The target is a bacterial DUF1569 domain-containing protein, and the binder is a 70-residue minibinder.

Target sequence: MPVHNVFDAEERDALIARIDTLQAETRPRWGKMNAGQMLAHNSLIFEGALNDTYPTMNPVLRWVVSRLIRGAVIGDRPYIKNSRTVPAWVVADPRDFEKEKDRLLGNIARVHELGPSHFEGKHNPTFGRLTAAEWNRVFIKHLDYHLDQFGV

Starting binder sequence: MSSSSSSSEDEEAAIAKLIRLAAKLLFFVLRNGDGNFEDFIAEYGDVDEDVIELMREQLDQLKRYLAYIF

Backbone model:
Amino acid sequence: MPVHNVFDAEERDALIARIDTLQAETRPRWGKMNAGQMLAHNSLIFEGALNDTYPTMNPVLRWVVSRLIRGAVIGDRPYIKNSRTVPAWVVADPRDFEKEKDRLLGNIARVHELGPSHFEGKHNPTFGRLTAAEWNRVFIKHLDYHLDQFGV
Amino acid sequence: MSSSSSSSEDEEAAIAKLIRLAAKLLFFVLRNGDGNFEDFIAEYGDVDEDVIELMREQLDQLKRYLAYIF
């Protein structure tokens, strides 16, 4: 199944509509995050790219990570739902649901506003220079996985 | 003269060991996203005491970093 395109206005609006159906009390179908934590977690992915705010990591470990996960992250294959092969580590602290929802919606809007030309060839510290399509997969495969996780 | 050529071969072996340990850390996190360091040691056991604390720090680093990817 093709990954949704955050740079397409209709597909972005569809993602926003899915997020708007969430409630603070919405329970995940699997995993341990609550809805606010899930929204915060997805914002980290967007903000890493938007603000170049990736945390540091040992260079050997980063090289190993890059070599082993590149295809899974930027390839066409969707993440396997309810799978132990998809990491479930979380933002574990309490989160304000409405604040985190606004934060994620703002990040999605900012990525869409910047457009594919901003991301084409932009350096990712783990994977190197990515195409706009590969950046879209970074943003959207993970978001789609977690929206499905919460039944929206 | 010290054992420089032996030291070079020892460096390559140490680097290879670190790469294998890094791969084990990554696969552990990917399979057990909510697993802690003690769960990692239980699964991958037989780790030198010197390496244990380094791996704890690397596991934490890896989890923080992967939160920006996954």

The structures and binding effects described here are all computed: they are likely predictions from a structural model, and none has been verified by measurement.

The first mutant combines Ala22Ser, on the binder's helix 1, with Phe70Val, at its C-terminus. Together they are predicted to be tolerated, leaving binding about unchanged. Ser22 keeps Ala22's packing against target Leu61 and Val64. Val70 keeps the backbone hydrogen bonds to target His41 and His142 but loses Phe70's packing on Ile69, Val73, Tyr79 and Pro87. The retained backbone bonds may help offset that loss. The starting design remains the current lead.

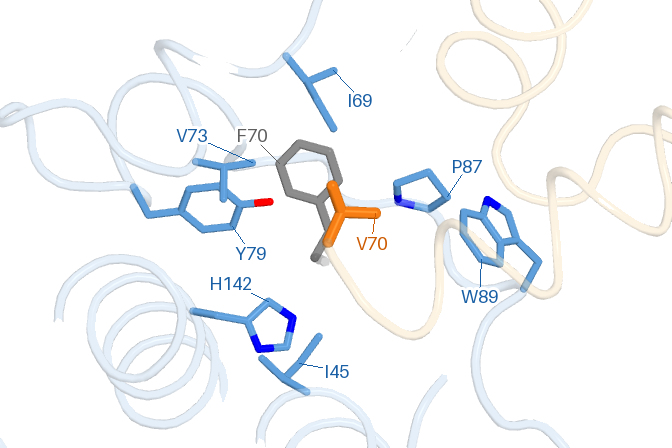
Close-up of Phe70Val, with the old side chain in gray, the new one in orange and target residues including Ile69, Val73, Tyr79 and Pro87 in blue. These views use one predicted model apiece and draw its polar contacts as dashes; a bond that most other predictions lack is treated as absent in the text.

The next mutant carries Leu66Phe, on helix 3. This substitution is predicted to diminish binding. Leu66 makes only slight contact with target Val65 and Ile69, and Phe66 has no reliably predicted position. The larger aromatic ring probably fits poorly here. The lead is unchanged.

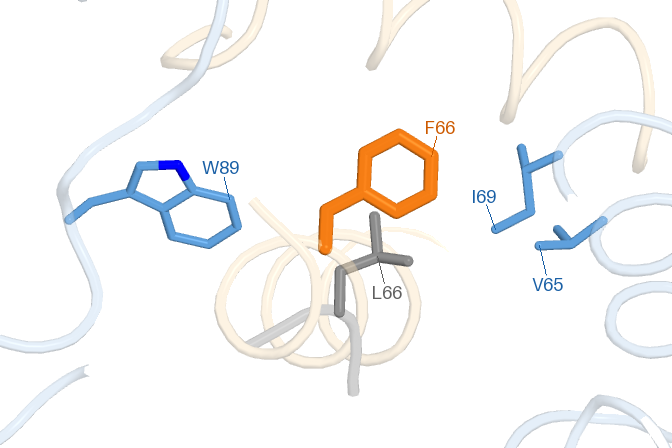
Close-up of Leu66Phe with target residues Val65, Ile69 and Trp89.

Leu21Asn, on helix 1, is paired with Tyr65Phe, on helix 3. The pair is predicted to boost binding. Residue 21 has no steady target contact before or after. Tyr65 packs on target Pro55, Met57, Arg62 and Thr126 and hydrogen-bonds to Thr126; Phe65 gives up that bond and packs on Met57, Val65, Thr126 and Phe127. Elsewhere, binder Gln58 gains a hydrogen bond to target Asn58, while binder Asp34 loses its salt bridge with target Lys32. An apolar ring plausibly suits this largely apolar patch, though the pair does not show which substitution matters. This mutant becomes the current lead.

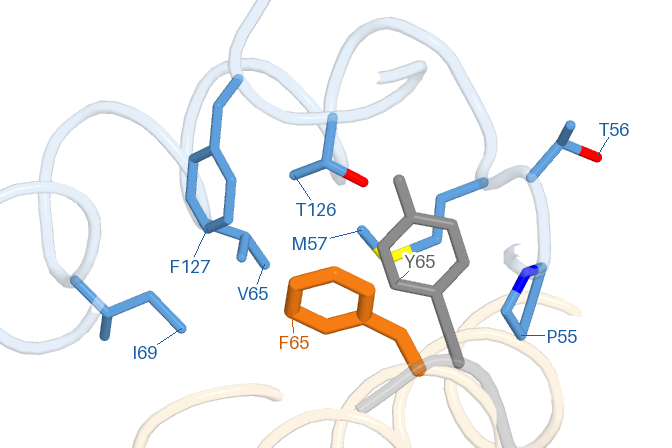
Close-up of Tyr65Phe with target residues including Met57, Val65, Thr126 and Phe127.

Asp34Glu, in a loop, and Arg64Leu, on helix 3, are tried together. The double mutant is predicted to be badly damaging. In the lead, Asp34 sits only at the edge of target Ala88, while Arg64 packs on target Pro55. Neither replacement has a dependable predicted position, so the contacts cannot say which substitution does the harm. The lead stays in place.

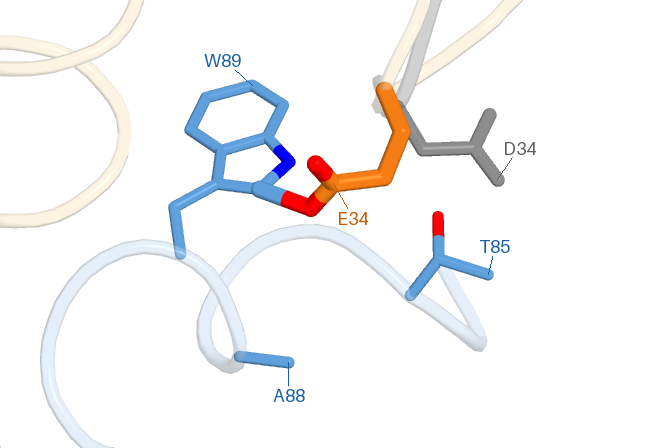
Close-up of Asp34Glu with target residues Thr85, Ala88 and Trp89.

Ser4Pro changes a residue near the N-terminus. It is predicted to be tolerated, with binding about the same. Neither Ser4 nor Pro4 has a steady target contact, which probably explains the small effect. The lead does not change.

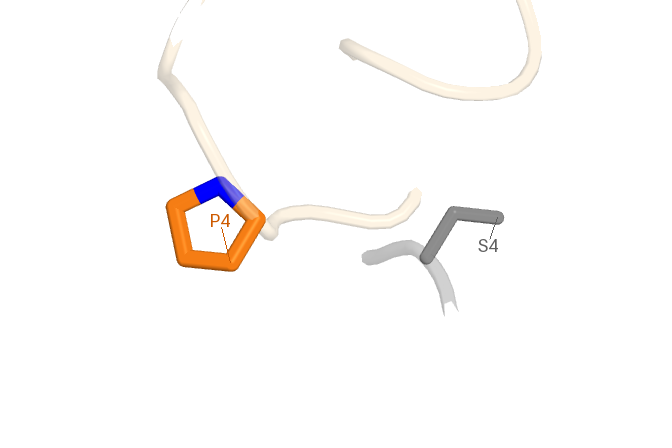
Close-up of Ser4Pro, the old binder laid onto the new pose, with no target residue close enough to be drawn.

Tyr68Met and Ile69Val alter neighboring positions near the end of helix 3. Together they are predicted to be advantageous. Tyr68 packs on target Leu44, Tyr54 and Pro55 and hydrogen-bonds to the backbone of Thr53; Met68 loses that bond but adds Ile45 to the packing. Val69 keeps Ile69's contact with target Val73, while its backbone hydrogen bond moves from His142 to Tyr79. Binder Gln58 also gains a hydrogen bond to the backbone of target Thr56. Methionine's apolar side chain may suit the surface around position 68, but the two effects are not separated. This mutant is the new current lead.

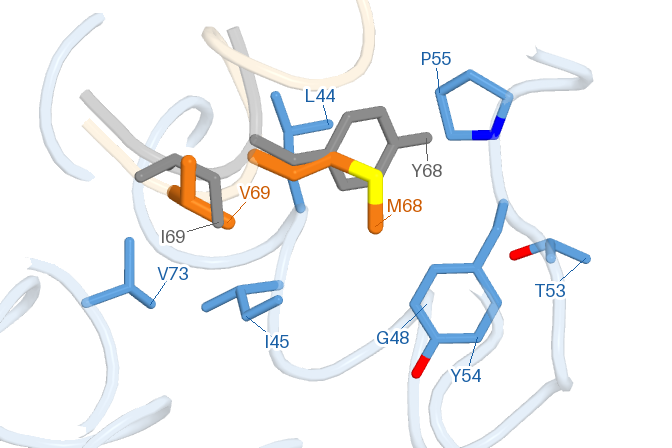
Close-up of Tyr68Met and Ile69Val with target residues including Leu44, Ile45, Pro55 and Val73.

Gln61His lies on the target-facing side of helix 3. With this substitution, binding is predicted to diminish. Gln61 packs on target Pro55 and Thr56 and hydrogen-bonds to the backbone of Thr56. His61 keeps the bond and the Thr56 contact but loses Pro55. Binder Gln58 also loses its hydrogen bond to the Thr56 backbone, and Met68 its packing on Ile45. Histidine's ring may fit less well than glutamine's slimmer chain. The lead is retained.

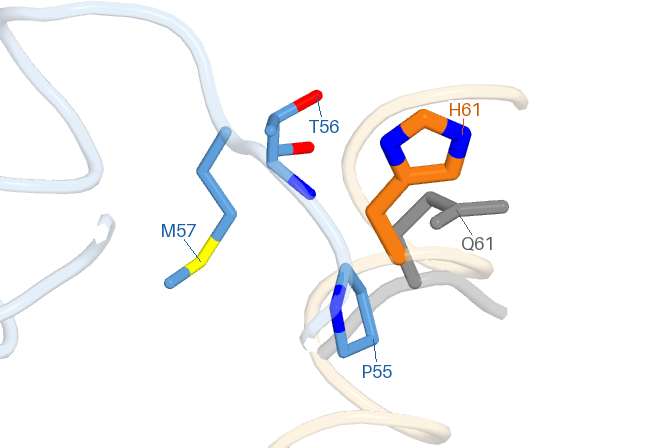
Close-up of Gln61His with target residues Pro55, Thr56 and Met57.

Phe65Tyr restores the starting residue at position 65, now within the current lead. It is predicted to be severely damaging. Tyr65 regains the hydrogen bond to target Thr126 and adds packing on Tyr54, but loses Phe127. Gln61 loses its contact with Pro55 and its hydrogen bond to the Thr56 backbone. The extra hydroxyl is probably costly in this mostly apolar patch, even with a hydrogen bond. Made alone, this reversal supports phenylalanine's contribution to the earlier gain. The lead stands.

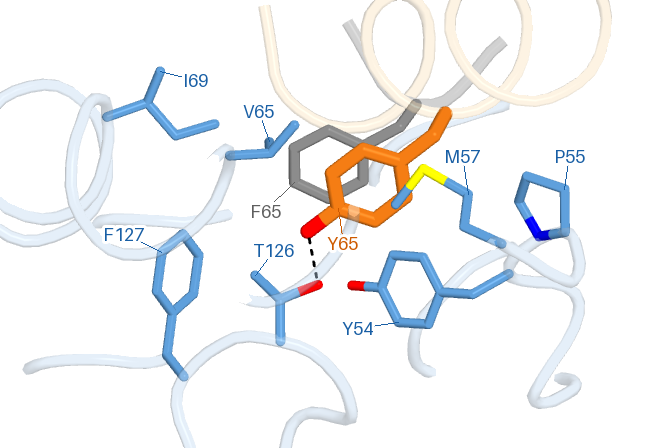
Close-up of Phe65Tyr with target residues including Tyr54, Met57, Thr126 and Phe127.

Gln58Met and Leu66Tyr come as a pair on helix 3. Binding is predicted to stay about the same, so the pair is tolerated. Gln58 hydrogen-bonds to the backbones of target Thr56 and Asn58 and packs on Met57, Asn58 and Leu61; Met58 keeps only the Asn58 and Leu61 packing. At position 66, contact shifts from target Trp89 to Thr85. Binder Gln61 now hydrogen-bonds to the backbone of Asn58 instead of Thr56. These exchanges may roughly balance. The lead is unaltered.

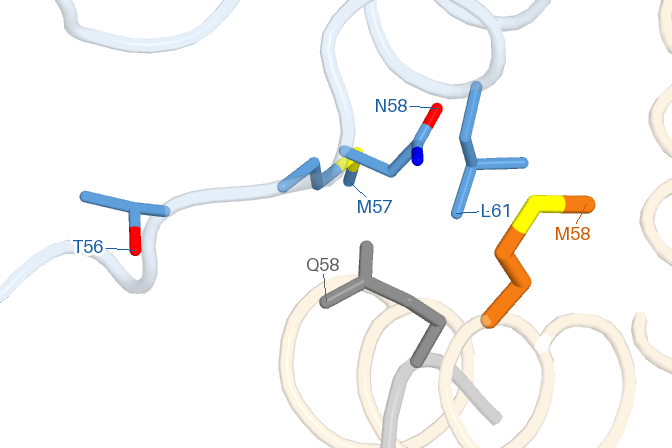
Close-up of Gln58Met with target residues Thr56, Met57, Asn58 and Leu61.

Arg64Lys revisits a helix 3 position with a closely related residue. The substitution is predicted to be tolerated, with little effect on binding. Both side chains pack on target Pro55. Lysine is also long and positively charged, which probably accounts for the similarity. The lead remains as it was.

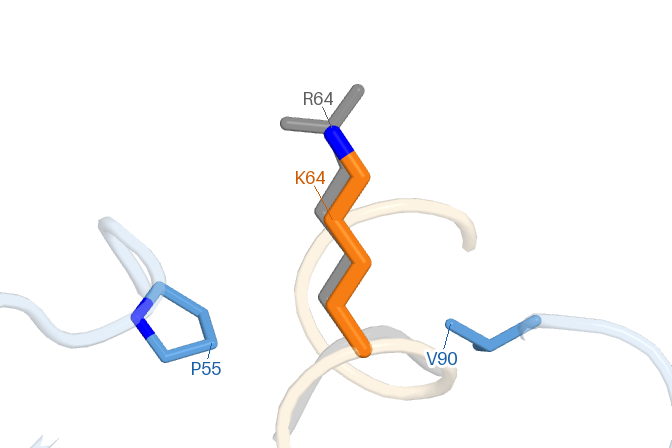
Close-up of Arg64Lys with target residues Pro55 and Val90.

Leu66Arg and Met68Trp are introduced together. They are predicted to diminish binding greatly. Arg66 keeps contact with target Trp89 and adds Val90. Met68 packs on Leu44, Ile45, Tyr54 and Pro55, whereas Trp68 makes only marginal contact with Ile45 and Pro55. Tryptophan's bulk may be a poor match for this site, but the pair leaves the blame undivided. The lead is kept.

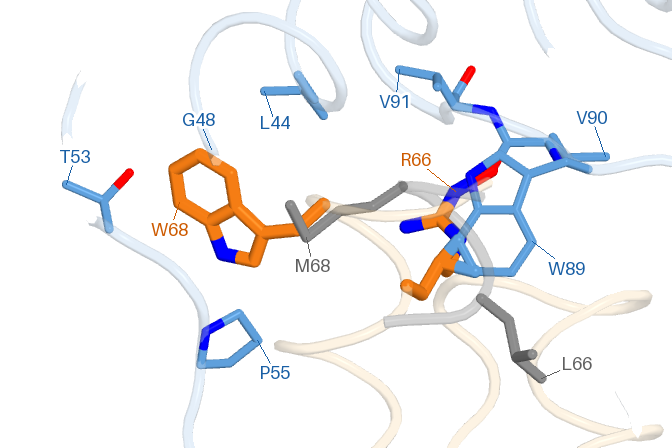
Close-up of Met68Trp and Leu66Arg with target residues including Leu44, Pro55, Trp89 and Val90.

Phe65Ile and Val69Gly both reduce side-chain size on helix 3. The combination is predicted to be highly damaging. Phe65 packs on target Pro55, Met57, Val65, Thr126 and Phe127, and Val69 packs on Val73. Neither new residue is placed with confidence. Loss of the aromatic ring, of valine's side chain, or of both may be responsible. The lead holds.

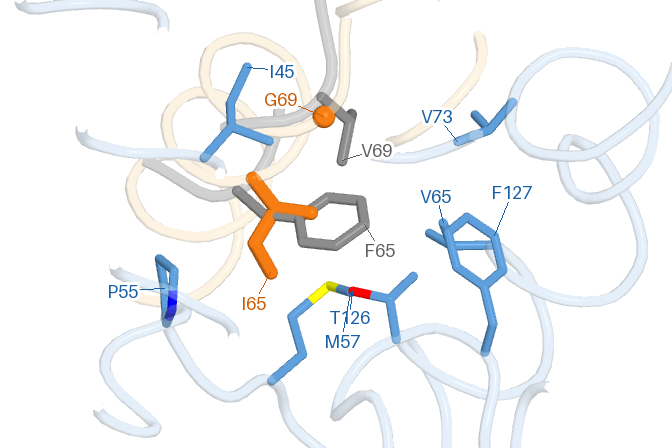
Close-up of Phe65Ile and Val69Gly with target residues including Met57, Val65, Val73 and Phe127.

Leu62Ile swaps one apolar side chain for another of equal size on helix 3. Binding is predicted to diminish. Leu62 packs on target Met57, while Ile62 packs on Leu61 instead. Nearby, binder Gln58 loses its hydrogen bonds to the backbones of Thr56 and Asn58. Since polarity and size barely change, side-chain shape is the likelier cause. The lead carries on.

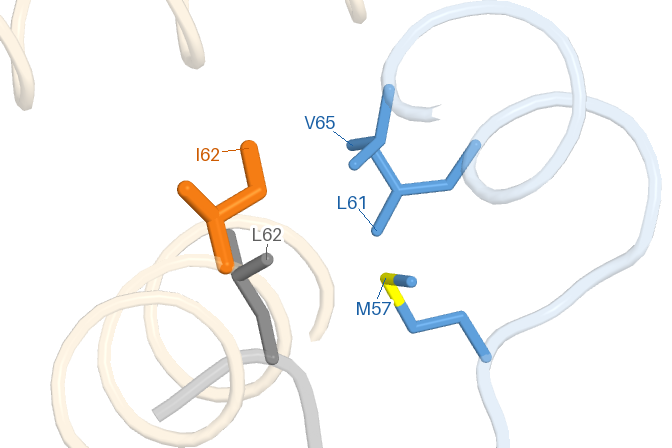
Close-up of Leu62Ile with target residues Met57, Leu61 and Val65.

Leu26Val, on helix 1, accompanies Met68Glu, on helix 3. This mutant is predicted to be severely damaging. Leu26 packs on target Val65 and Leu68, and Met68 on Leu44, Ile45, Tyr54 and Pro55; neither replacement has a trustworthy predicted position. A negative charge in the mostly apolar surroundings of position 68 is a plausible problem, although Leu26Val may contribute. The lead is maintained.

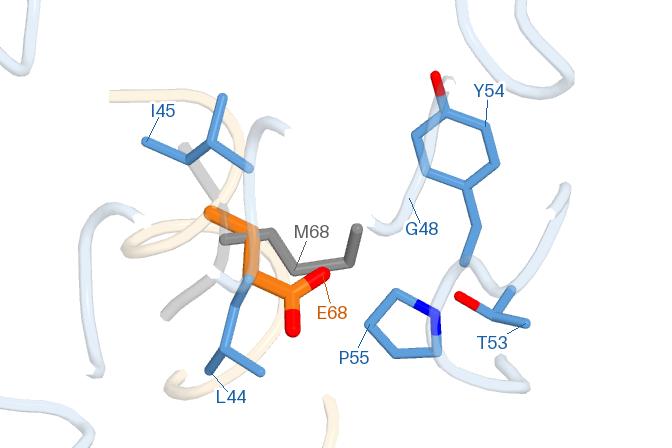
Close-up of Met68Glu with target residues including Leu44, Ile45, Tyr54 and Pro55.

Leu59Phe changes a helix 3 residue that has no steady target contact. It is predicted to boost binding strongly. Phe59 does not steadily touch the target either, but Leu62 gains packing on target Leu61, and Met68 gains a backbone hydrogen bond to His142. The larger ring may act indirectly, through the binder itself, though the contacts do not establish how. This mutant takes over as the current lead.

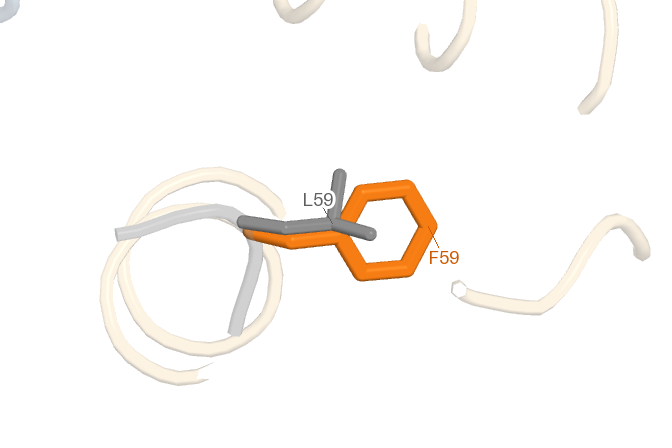
Close-up of Leu59Phe, with no target residue close enough to be drawn.

Gln61Glu and Leu62Ile alter adjacent helix 3 residues. Their predicted effect is to diminish binding severely. Glu61 loses Gln61's packing on target Pro55 and Thr56 and its hydrogen bond to the Thr56 backbone, packing on Met57 and Leu61 instead. Ile62 keeps Leu61 but loses Met57. Glutamate's negative charge may be unwelcome, while Leu62Ile alone is already unfavorable in an earlier lead. The lead persists.

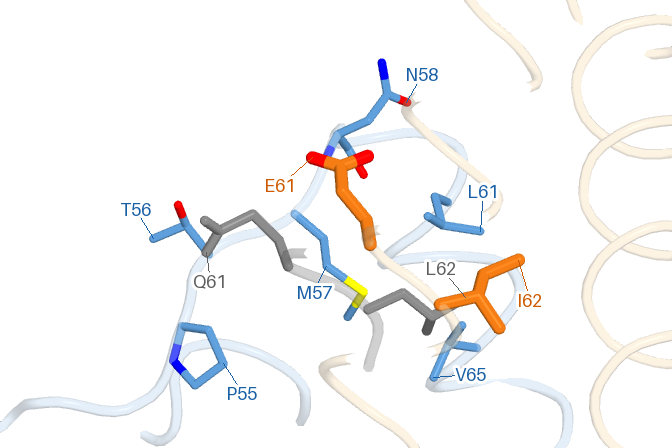
Close-up of Gln61Glu and Leu62Ile with target residues including Pro55, Thr56, Met57 and Leu61.

Phe27Ile, on helix 1, is joined by Val69Ala, on helix 3. The pair is predicted to be strongly damaging. Phe27 packs on target Leu68, a contact Ile27 does not steadily make. Val69 packs on Val73 and makes a backbone hydrogen bond to Tyr79, while Ala69 only grazes Val73, Tyr79 and His142. Lost apolar bulk is a reasonable explanation, without showing which position matters more. The lead is not replaced.

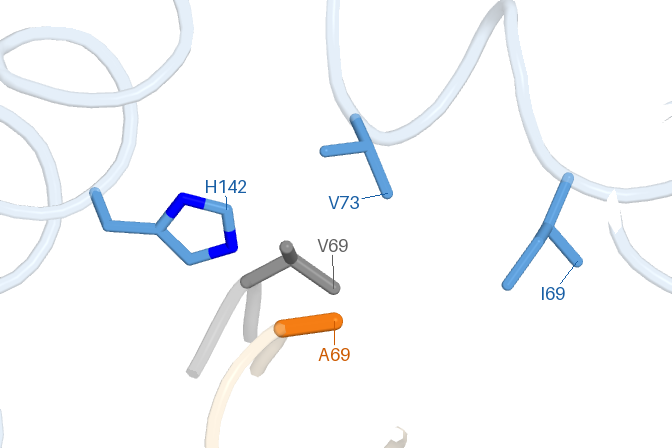
Close-up of Val69Ala with target residues Ile69, Val73 and His142.

Gln61Tyr and Leu62Glu change the same adjacent pair in another way. Together they are predicted to be very damaging. The lead's Gln61 contacts Pro55 and Thr56, and its Leu62 packs on Met57 and Leu61; neither new side chain has a settled predicted position. A charge replacing apolar Leu62 is a likely difficulty, but the bulky Tyr61 may matter too. The lead is again retained.

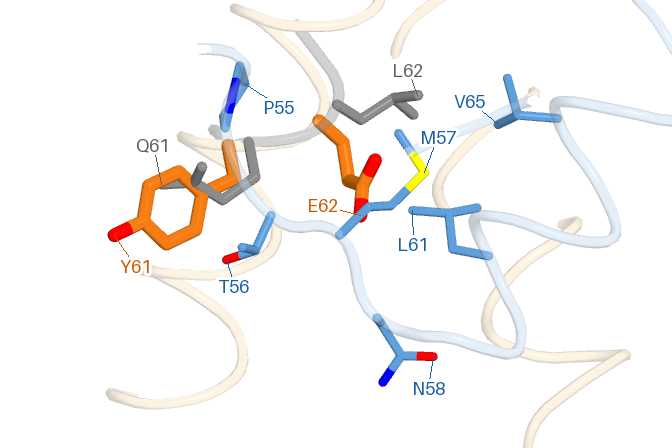
Close-up of Gln61Tyr and Leu62Glu with target residues including Pro55, Thr56, Met57 and Leu61.

The overall best design is therefore the Leu59Phe mutant, which also carries Leu21Asn, Tyr65Phe, Tyr68Met and Ile69Val. It is predicted to bind far better than the starting design.

Final binder sequence: MSSSSSSSEDEEAAIAKLIRNAAKLLFFVLRNGDGNFEDFIAEYGDVDEDVIELMREQFDQLKRFLAMVF

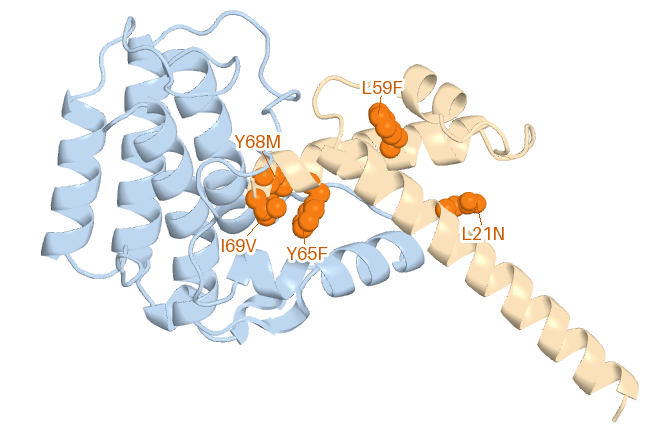
The whole final complex, with the target in pale blue, the binder in pale orange and the side chains that differ from the start as orange spheres.

For this target, the predictions favor a binder whose helix 3 carries most of the interface, supported by apolar residues on helix 1. Position 65 wants phenylalanine: adding a hydroxyl is unfavorable, and isoleucine fares badly within a pair. Position 62 favors leucine over isoleucine, and a charge there is suspect. Position 61 favors glutamine, which reaches Pro55 and the Thr56 backbone; histidine is worse, and glutamate and tyrosine appear only in damaging pairs.

Methionine at 68 and valine at 69 arrive together in a favorable pair. Tryptophan or glutamate at 68, and glycine or alanine at 69, occur only in damaging combinations, so their separate costs remain uncertain. Position 64 accepts arginine or lysine, while leucine is doubtful. Position 66 tolerates tyrosine within a pair, but phenylalanine alone is unfavorable. On helix 1, Leu26 and Phe27 are best kept, though their replacements are tested only in pairs. Finally, Phe59 shows that a residue without steady target contact can still matter to predicted binding.